How does a binder grip a surface crowded with carboxylates? This site on a Devosia protein, the Immunity MXAN-0049 protein domain-containing protein, consists of acidic loops and helical segments whose polar groups need new partners when they give up water. The binder is a nanobody, numbered sequentially rather than by an antibody scheme. Every structure and outcome here is predicted, and none is measured.

Target: MSFYRLGFDHTIQPQWFLSEPTDEAGQAIDPRALTEGQSYIGPRPRKLTVLQQGLELDFSFGPFDMPVVRCRIGDALEELCGPSIERFPVHIAGVPGFEVLNVTSALDCFDYANSVYTLWPEGGDRPEKVGELRMVLELRIDPERVGNAHLFRVDGWPIALIASSFLKEVLEGTATGLTFTPV

Starting nanobody: QVQLVESGGGLVQAGGSLRLSCAASERTFDLKLMGWFRQAPGKEREFVAAIRRYGGITDYADSVKGRFTISRDNNKNTISLQMNSLKPEDTAVYYCAARTRPALRLTKSSADHWGQGTQVTVSS

Folding the sequences together gives this model.
């Protein structure tokens, strides 16, 4: 089973750009809390706005690459990925039928031997992060560390959202907005 | 919460061997990187060796390469340090250390958990 990093398809222009989500009380939710590869704790996302008009996508990446999908995409993902996702129904500019998607699985699968990356250095202003990934220029994963997972984030680099080749085939047939980069 | 408990320290003559062990109090607690530091009287705590949870990747201080071997039993969440060809300058309190986030390095400032230490004394 091969694996692919999900990304937005920048060749689709003009595509819409979405705001960060807000909760029931109208307070902003940090999108990074929804891209950590863990269960979300806090007030649930309820609303987004459109910051720049454009083509609506079935699978969008909001701020900090937070996934925002049509509900039917969430339905397809739930059937295939089981309990590794959380789905938060939202309105976008008052329109229902969308969800913020949180992938709650992070796997220790980063391939230090074959990836191109930098680490937080000694002697800098983040001594607690020394030896952690700072930038990843070319991402490779170790398939032996994945098991049977179909959708997950990379532990230590959770902005990377990874799909199995099986899930890639399903999404290519059902969702606009995605690219798939081999990892 | 996890606690790290060292054992296996003691008195040994130069040229001898000791095996240190460190066990995490929770067998399933995900410690991505575990290792050993040591501190001689009047000196700063220094890195000795580290081992990642997966991949068998190890790192050693130059002063111990070829003499010390770190190993890990992930099912027991335990690491060991086999110390051979011991020298008087190896005399120190040895501390088990760990970090919970994936990393390639274990440093004093990046370790999340520390043991209480075990004394190793190497006599001439």
């Amino acid at each position: 089973m091969s694996f692919y990093r999900l990304g937005f398809d920048h060749t689709i222009q003009p595509q819409w750009f979405l705001s960060e989500p807000t909760d029931e009380a109208g307070q902003a939710i940090d999108p990074r809390a929804l891209t950590e590869g863990q269960s979300y704790i806090g007030p649930r996302p309820r609303k987004l706005t459109v910051l720049q008009q454009g083509l609506e996508l079935d699978f969008s990446f909001g701020p900090f690459d937070m996934p925002v999908v049509r509900c039917r995409i969430g339905d397809a993902l739930e059937e295939l990925c089981g309990p590794s996702i959380e789905r938060f129904p939202v309105h976008i500019a008052g329109v229902p039928g969308f969800e913020v998607l949180n992938v709650t699985s992070a796997l220790d699968c980063f391939d230090y031997a074959n990836s191109v990356y930098t680490l937080w250095p000694e002697g800098g202003d983040r001594p607690e992060k020394v030896g952690e990934l700072r930038m990843v220029l070319e991402l490779r994963i170790d398939p032996e560390r994945v098991g049977n997972a179909h959708l997950f984030r990379v532990d230590g680099w959770p902005i990377a959202l990874i799909a199995s080749s099986f899930l890639k085939e399903v999404l290519e047939g059902t969702a606009t907005g995605l690219t798939f980069t081999p990892v | 919460q996890v606690q790290l408990v060292e054992s296996g320290g003691g008195l040994v003559q130069a040229g001898g061997s000791l095996r240190l062990s460190c066990a995490a109090s929770e067998r399933t607690f995900d410690l991505k990187l575990m290792g050993w530091f040591r501190q001689a009287p009047g000196k700063e705590r220094e890195f000795v060796a580290a081992i990642r949870r997966y991949g068998g990747i190890t790192d050693y201080a130059d002063s111990v390469k070829g003499r010390f071997t770190i190993s890990r039993d992930n099912n027991k969440n335990t690491i060991s340090l086999q110390m051979n060809s011991l020298k008087p300058e190896d005399t120190a309190v040895y501390y088990c250390a760990a970090r919970t986030r994936p990393a390639l390095r274990l440093t004093k400032s990046s370790a999340d958990h520390w043991g209480q230490g075990t004394q190793v004394t190497v006599s001439s």

Each mutant is compared with the parent sequence, the best design up to that point.

## Mutant 1

What does P102L/S109G/A111V do in CDR3?

Result: Predicted binding is essentially unchanged, and the parent sequence stays. L102 lies against target D108 and D155, whereas proline meets D155 and G156. G109 only grazes target P127 and E128, and position 111 has no lasting contact. Binder R99 loses its hydrogen bond to target V130.

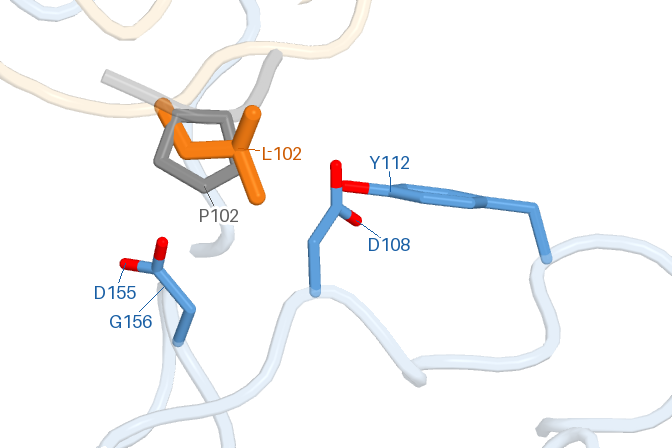
P102L beside target D108, D155 and G156, with the old side chain gray, the new one orange and target residues blue. Throughout, dashed lines are the polar contacts of just the one model drawn; the text counts only contacts that most of the models share.

## Mutant 2

How does L33V/G56D/S109G, one change per CDR, fare?

Result: It is predicted to strengthen binding and becomes the parent sequence. D56 forms a salt bridge with target R145 where glycine has no steady partner, a plausible but unisolated cause. V33 makes no stable contact, and G109 loosens the packing against target P127. Binder R105 gains a salt bridge to target E122, while binder R52 loses its own to target D108.

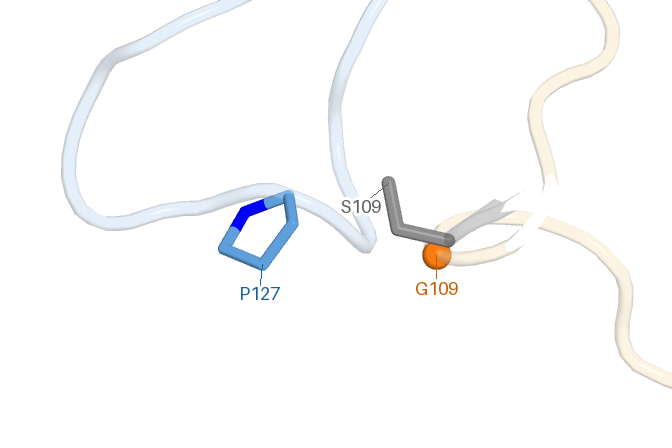
S109G beside target P127.

## Mutant 3

What follows from R52K/S110L?

Result: The pair is predicted to destabilize the complex greatly. In the parent sequence, R52 rests against target Y112 and S110 against target E128. Leucine may suit that acidic neighbor poorly, but the mutant cannot be placed reliably.

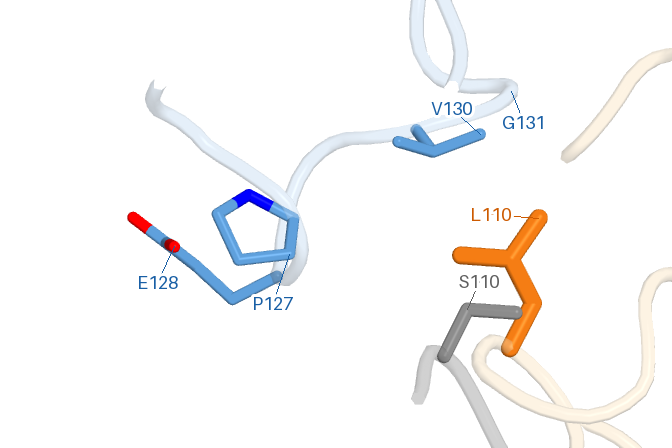
S110L near target P127 and E128.

## Mutant 4

How does CDR3 respond to A103P/R105Y?

Result: Binding is predicted to weaken sharply, leaving the pose uncertain. Binder A103 normally fits against target G131 and E132, and binder R105 pairs with target E122. Tyrosine removes that charge, and proline may distort the loop.

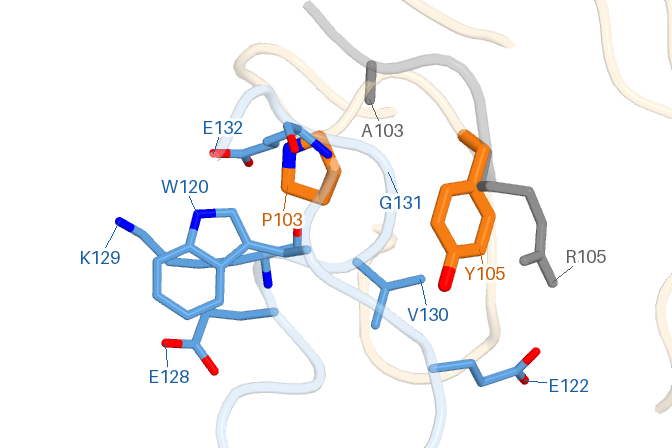
A103P/R105Y overlaid on the parent pose, near target E122, G131 and E132.

## Mutant 5

What happens when R52F/P102L adds hydrophobic side chains?

Result: The changes are predicted to stabilize the complex, and both carry forward. F52 has no steady contact, giving up arginine's packing on target Y112 and its like-charge approach to target R145. Binder R53 now forms a salt bridge with target D108 and hydrogen bonds to the backbone of target D108 and F110. L102 sits as in mutant 1, so the CDR2 rearrangement may explain the gain.

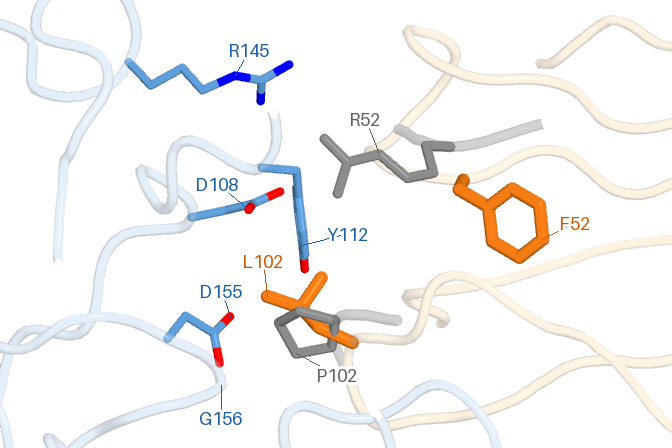
R52F/P102L among target D108, Y112, R145 and D155.

## Mutant 6

What does replacing two arginines through R99Y/R105P do?

Result: It is predicted to weaken binding severely, with no dependable pose. Binder R99 ordinarily bonds to the backbone of target E128 and V130 and pairs with target E132. Tyrosine cannot reproduce that network, and proline forfeits the bridge to target E122.

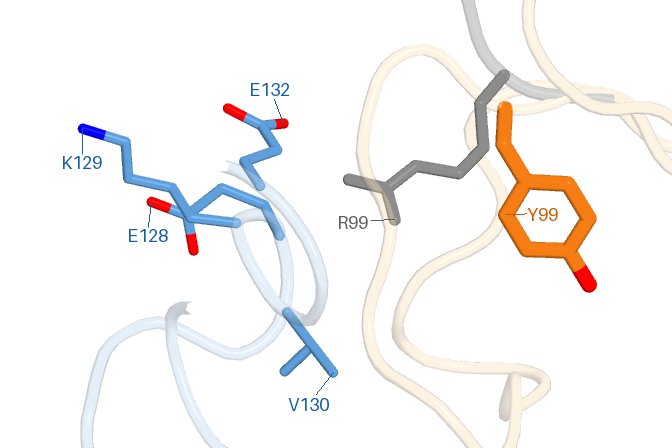
R99Y overlaid on the parent pose, near target E128, V130 and E132.

## Mutant 7

How do the isoleucines of R99I/T107I fare?

Result: A large destabilization is predicted, and the binding geometry is unresolved. I99 lacks arginine's charge and side-chain hydrogen-bond donors, while I107 replaces a polar threonine touching target E122. Either could contribute.

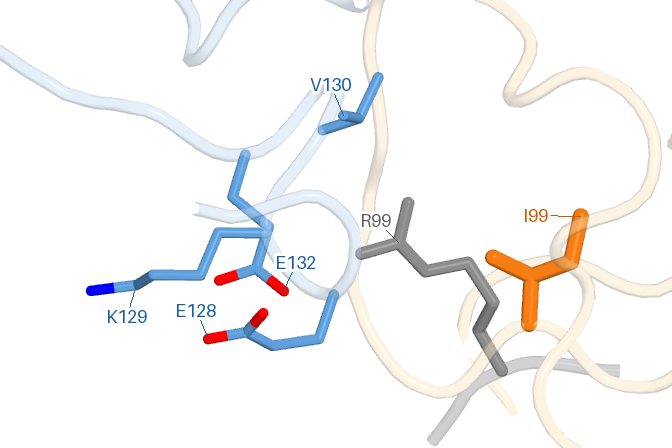
R99I overlaid on the parent pose, beside target E128, V130 and E132.

## Mutant 8

What comes of the added bulk in L102W/S110R?

Result: This mutant is predicted to destabilize the complex markedly. Binder L102 had met target D108 and D155, and binder S110 target E128. Crowding may outweigh any attraction from arginine, though no trustworthy pose shows it.

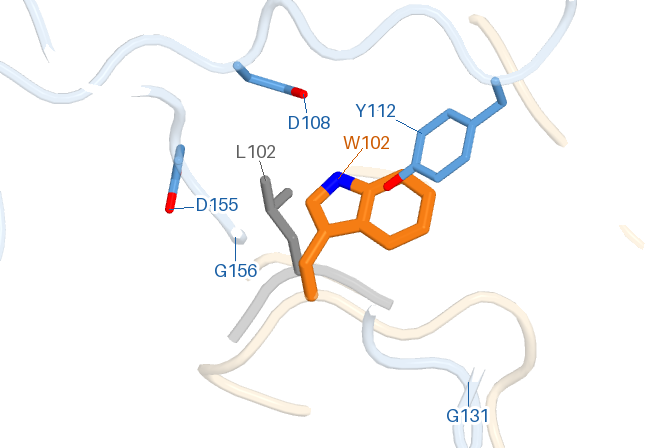
L102W overlaid on the parent pose, near target D108 and D155.

## Mutant 9

What is the effect of the polar pair A103E/L104S?

Result: Predicted binding weakens greatly, with no clear placement. The parent's L104 packs against target Y112 and L119 and shares a backbone hydrogen bond with target G131. Serine probably sacrifices that packing, while E103 would bring negative charge beside target E132.

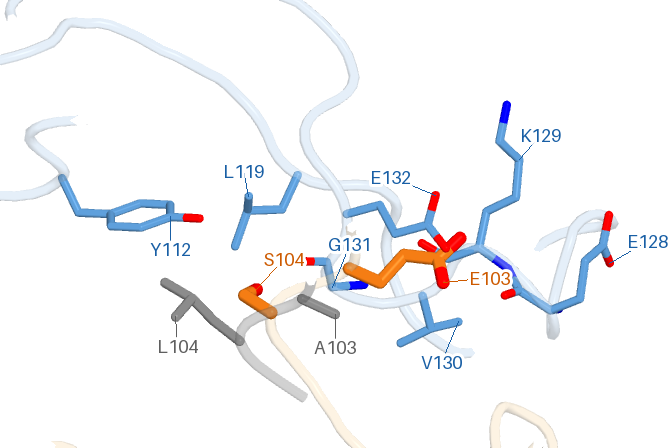
A103E/L104S overlaid on the parent pose, near target Y112, L119 and E132.

## Mutant 10

How does R53W/D56I/R99L affect the complex?

Result: It is predicted to destabilize it strongly, and no convincing pose emerges. The original side chains form salt bridges with target D108, R145 and E132, respectively. Their hydrophobic replacements cannot, which probably matters, although the costs are inseparable.

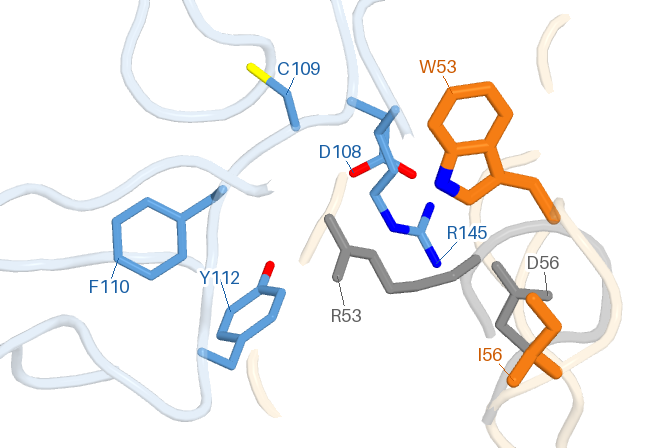
R53W/D56I overlaid on the parent pose, near target D108, F110 and R145.

## Mutant 11

Where does L102D/G109Q leave binding?

Result: Binding is predicted to weaken substantially, with the pose in doubt. Aspartate replaces a leucine lying against target D108 and D155, suggesting charge repulsion. Glutamine adds bulk where glycine skims target P127 and E128.

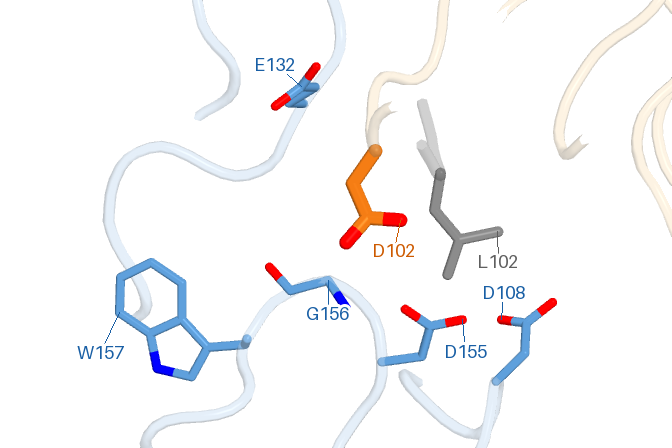
L102D overlaid on the parent pose, beside target D108 and D155.

## Mutant 12

What does K32H/T107E do?

Result: The complex is predicted to be far less stable, and its arrangement is unclear. Mostly neutral histidine probably loses the salt bridge between binder K32 and target D155. E107 may also repel target E122, which threonine touches.

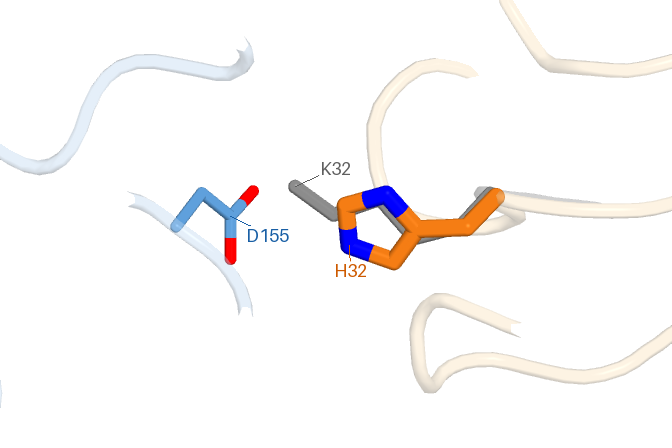
K32H overlaid on the parent pose, beside target D155.

## Mutant 13

How does the site respond to A103R/L104Y?

Result: These changes are predicted to weaken binding considerably. Despite its complementary charge, arginine may not fit alanine's place against target G131 and E132. Tyrosine could disturb leucine's packing on target Y112 and L119. No reliable pose distinguishes these explanations.

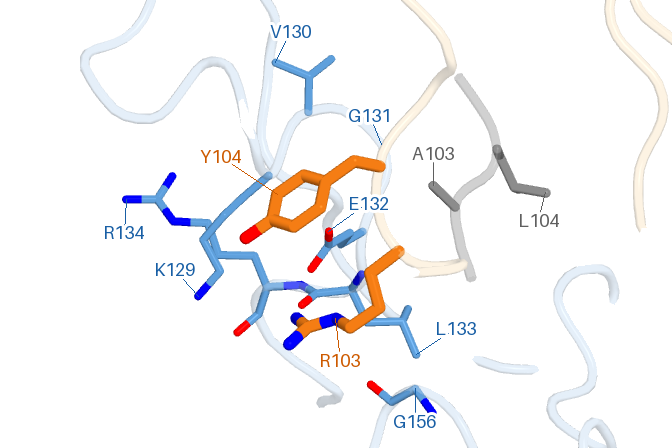
A103R/L104Y overlaid on the parent pose, near target G131 and E132.

## Mutant 14

What results from K32N/G109W?

Result: A steep loss of stability is predicted, without a credible bound structure. Asparagine cannot keep lysine's salt bridge to target D155, and tryptophan may crowd the target helix at P127 and E128.

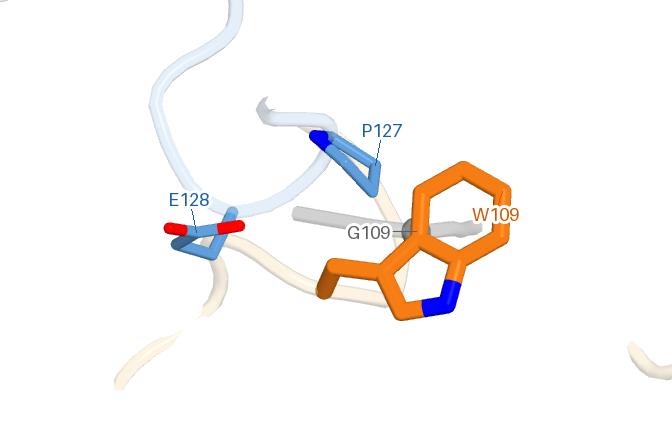
G109W beside target P127 and E128.

## Mutant 15

What do the conservative changes L102I/A111V produce?

Result: They are predicted to strengthen binding and join the parent sequence. I102 touches target D108 and D155 just as leucine does, and V111, like alanine, has no persistent contact. The contacts do not explain the gain.

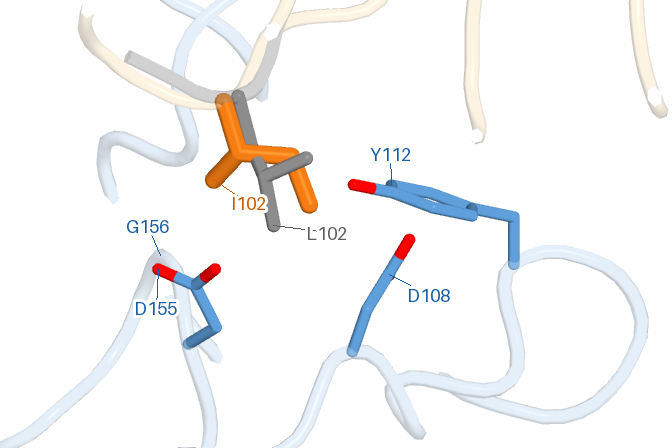
L102I near target D108 and D155.

## Mutant 16

How does R99K/A103R/S110Q compare?

Result: It is predicted to destabilize the complex heavily, leaving no assured pose. Lysine keeps the charge but may not match arginine's hydrogen bonds to the backbone of target E128 and V130. The other changes enlarge small residues lying against target G131, E132 and E128.

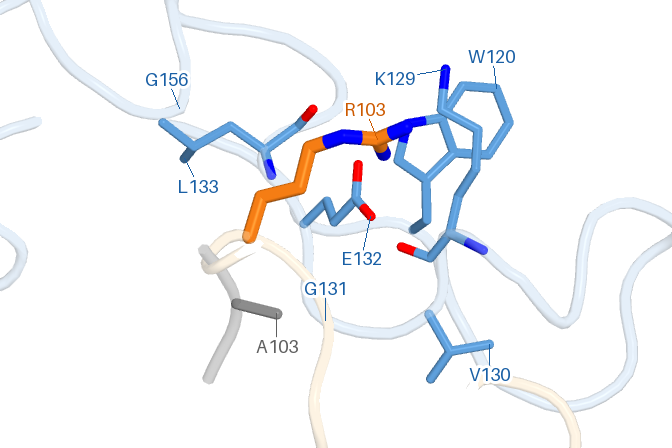
A103R overlaid on the parent pose, near target V130, G131 and E132.

## What the predictions favor

The best design comes from mutant 15. It carries L33V/R52F/G56D/P102I/S109G/A111V and is predicted to bind far more strongly than the starting nanobody, through a confidently modelled interface.

Final nanobody: QVQLVESGGGLVQAGGSLRLSCAASERTFDLKVMGWFRQAPGKEREFVAAIFRYGDITDYADSVKGRFTISRDNNKNTISLQMNSLKPEDTAVYYCAARTRIALRLTKGSVDHWGQGTQVTVSS

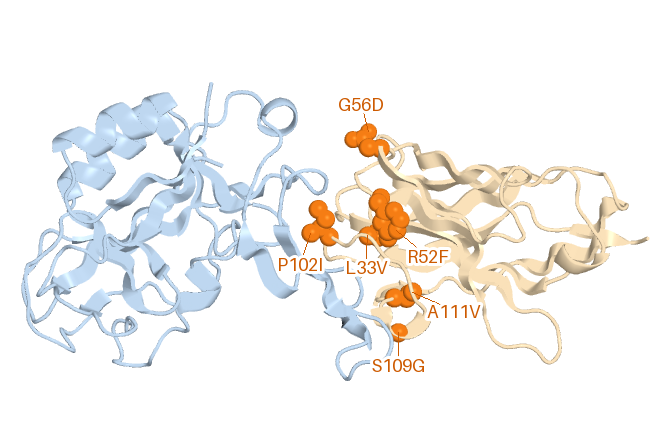
The final complex, with the target pale blue, the binder pale orange and side chains that differ from the start as orange spheres.

The predictions favor matched charges: binder K32, R53, R99, R101 and R105 face target D155, D108, E132 and E122, while binder D56 answers target R145. Arginine seems especially suitable at binder positions 53 and 99, where it also bonds to the target's backbone.

Within CDR3, they favor a medium aliphatic residue at 102, small residues at 103, 109 and 110, threonine at 107, and leucine at 104 against target Y112. They disfavor removing salt bridges, placing acids beside target carboxylates and adding bulk at close contacts. Because every mutant combines changes, these preferences for individual positions remain inferences.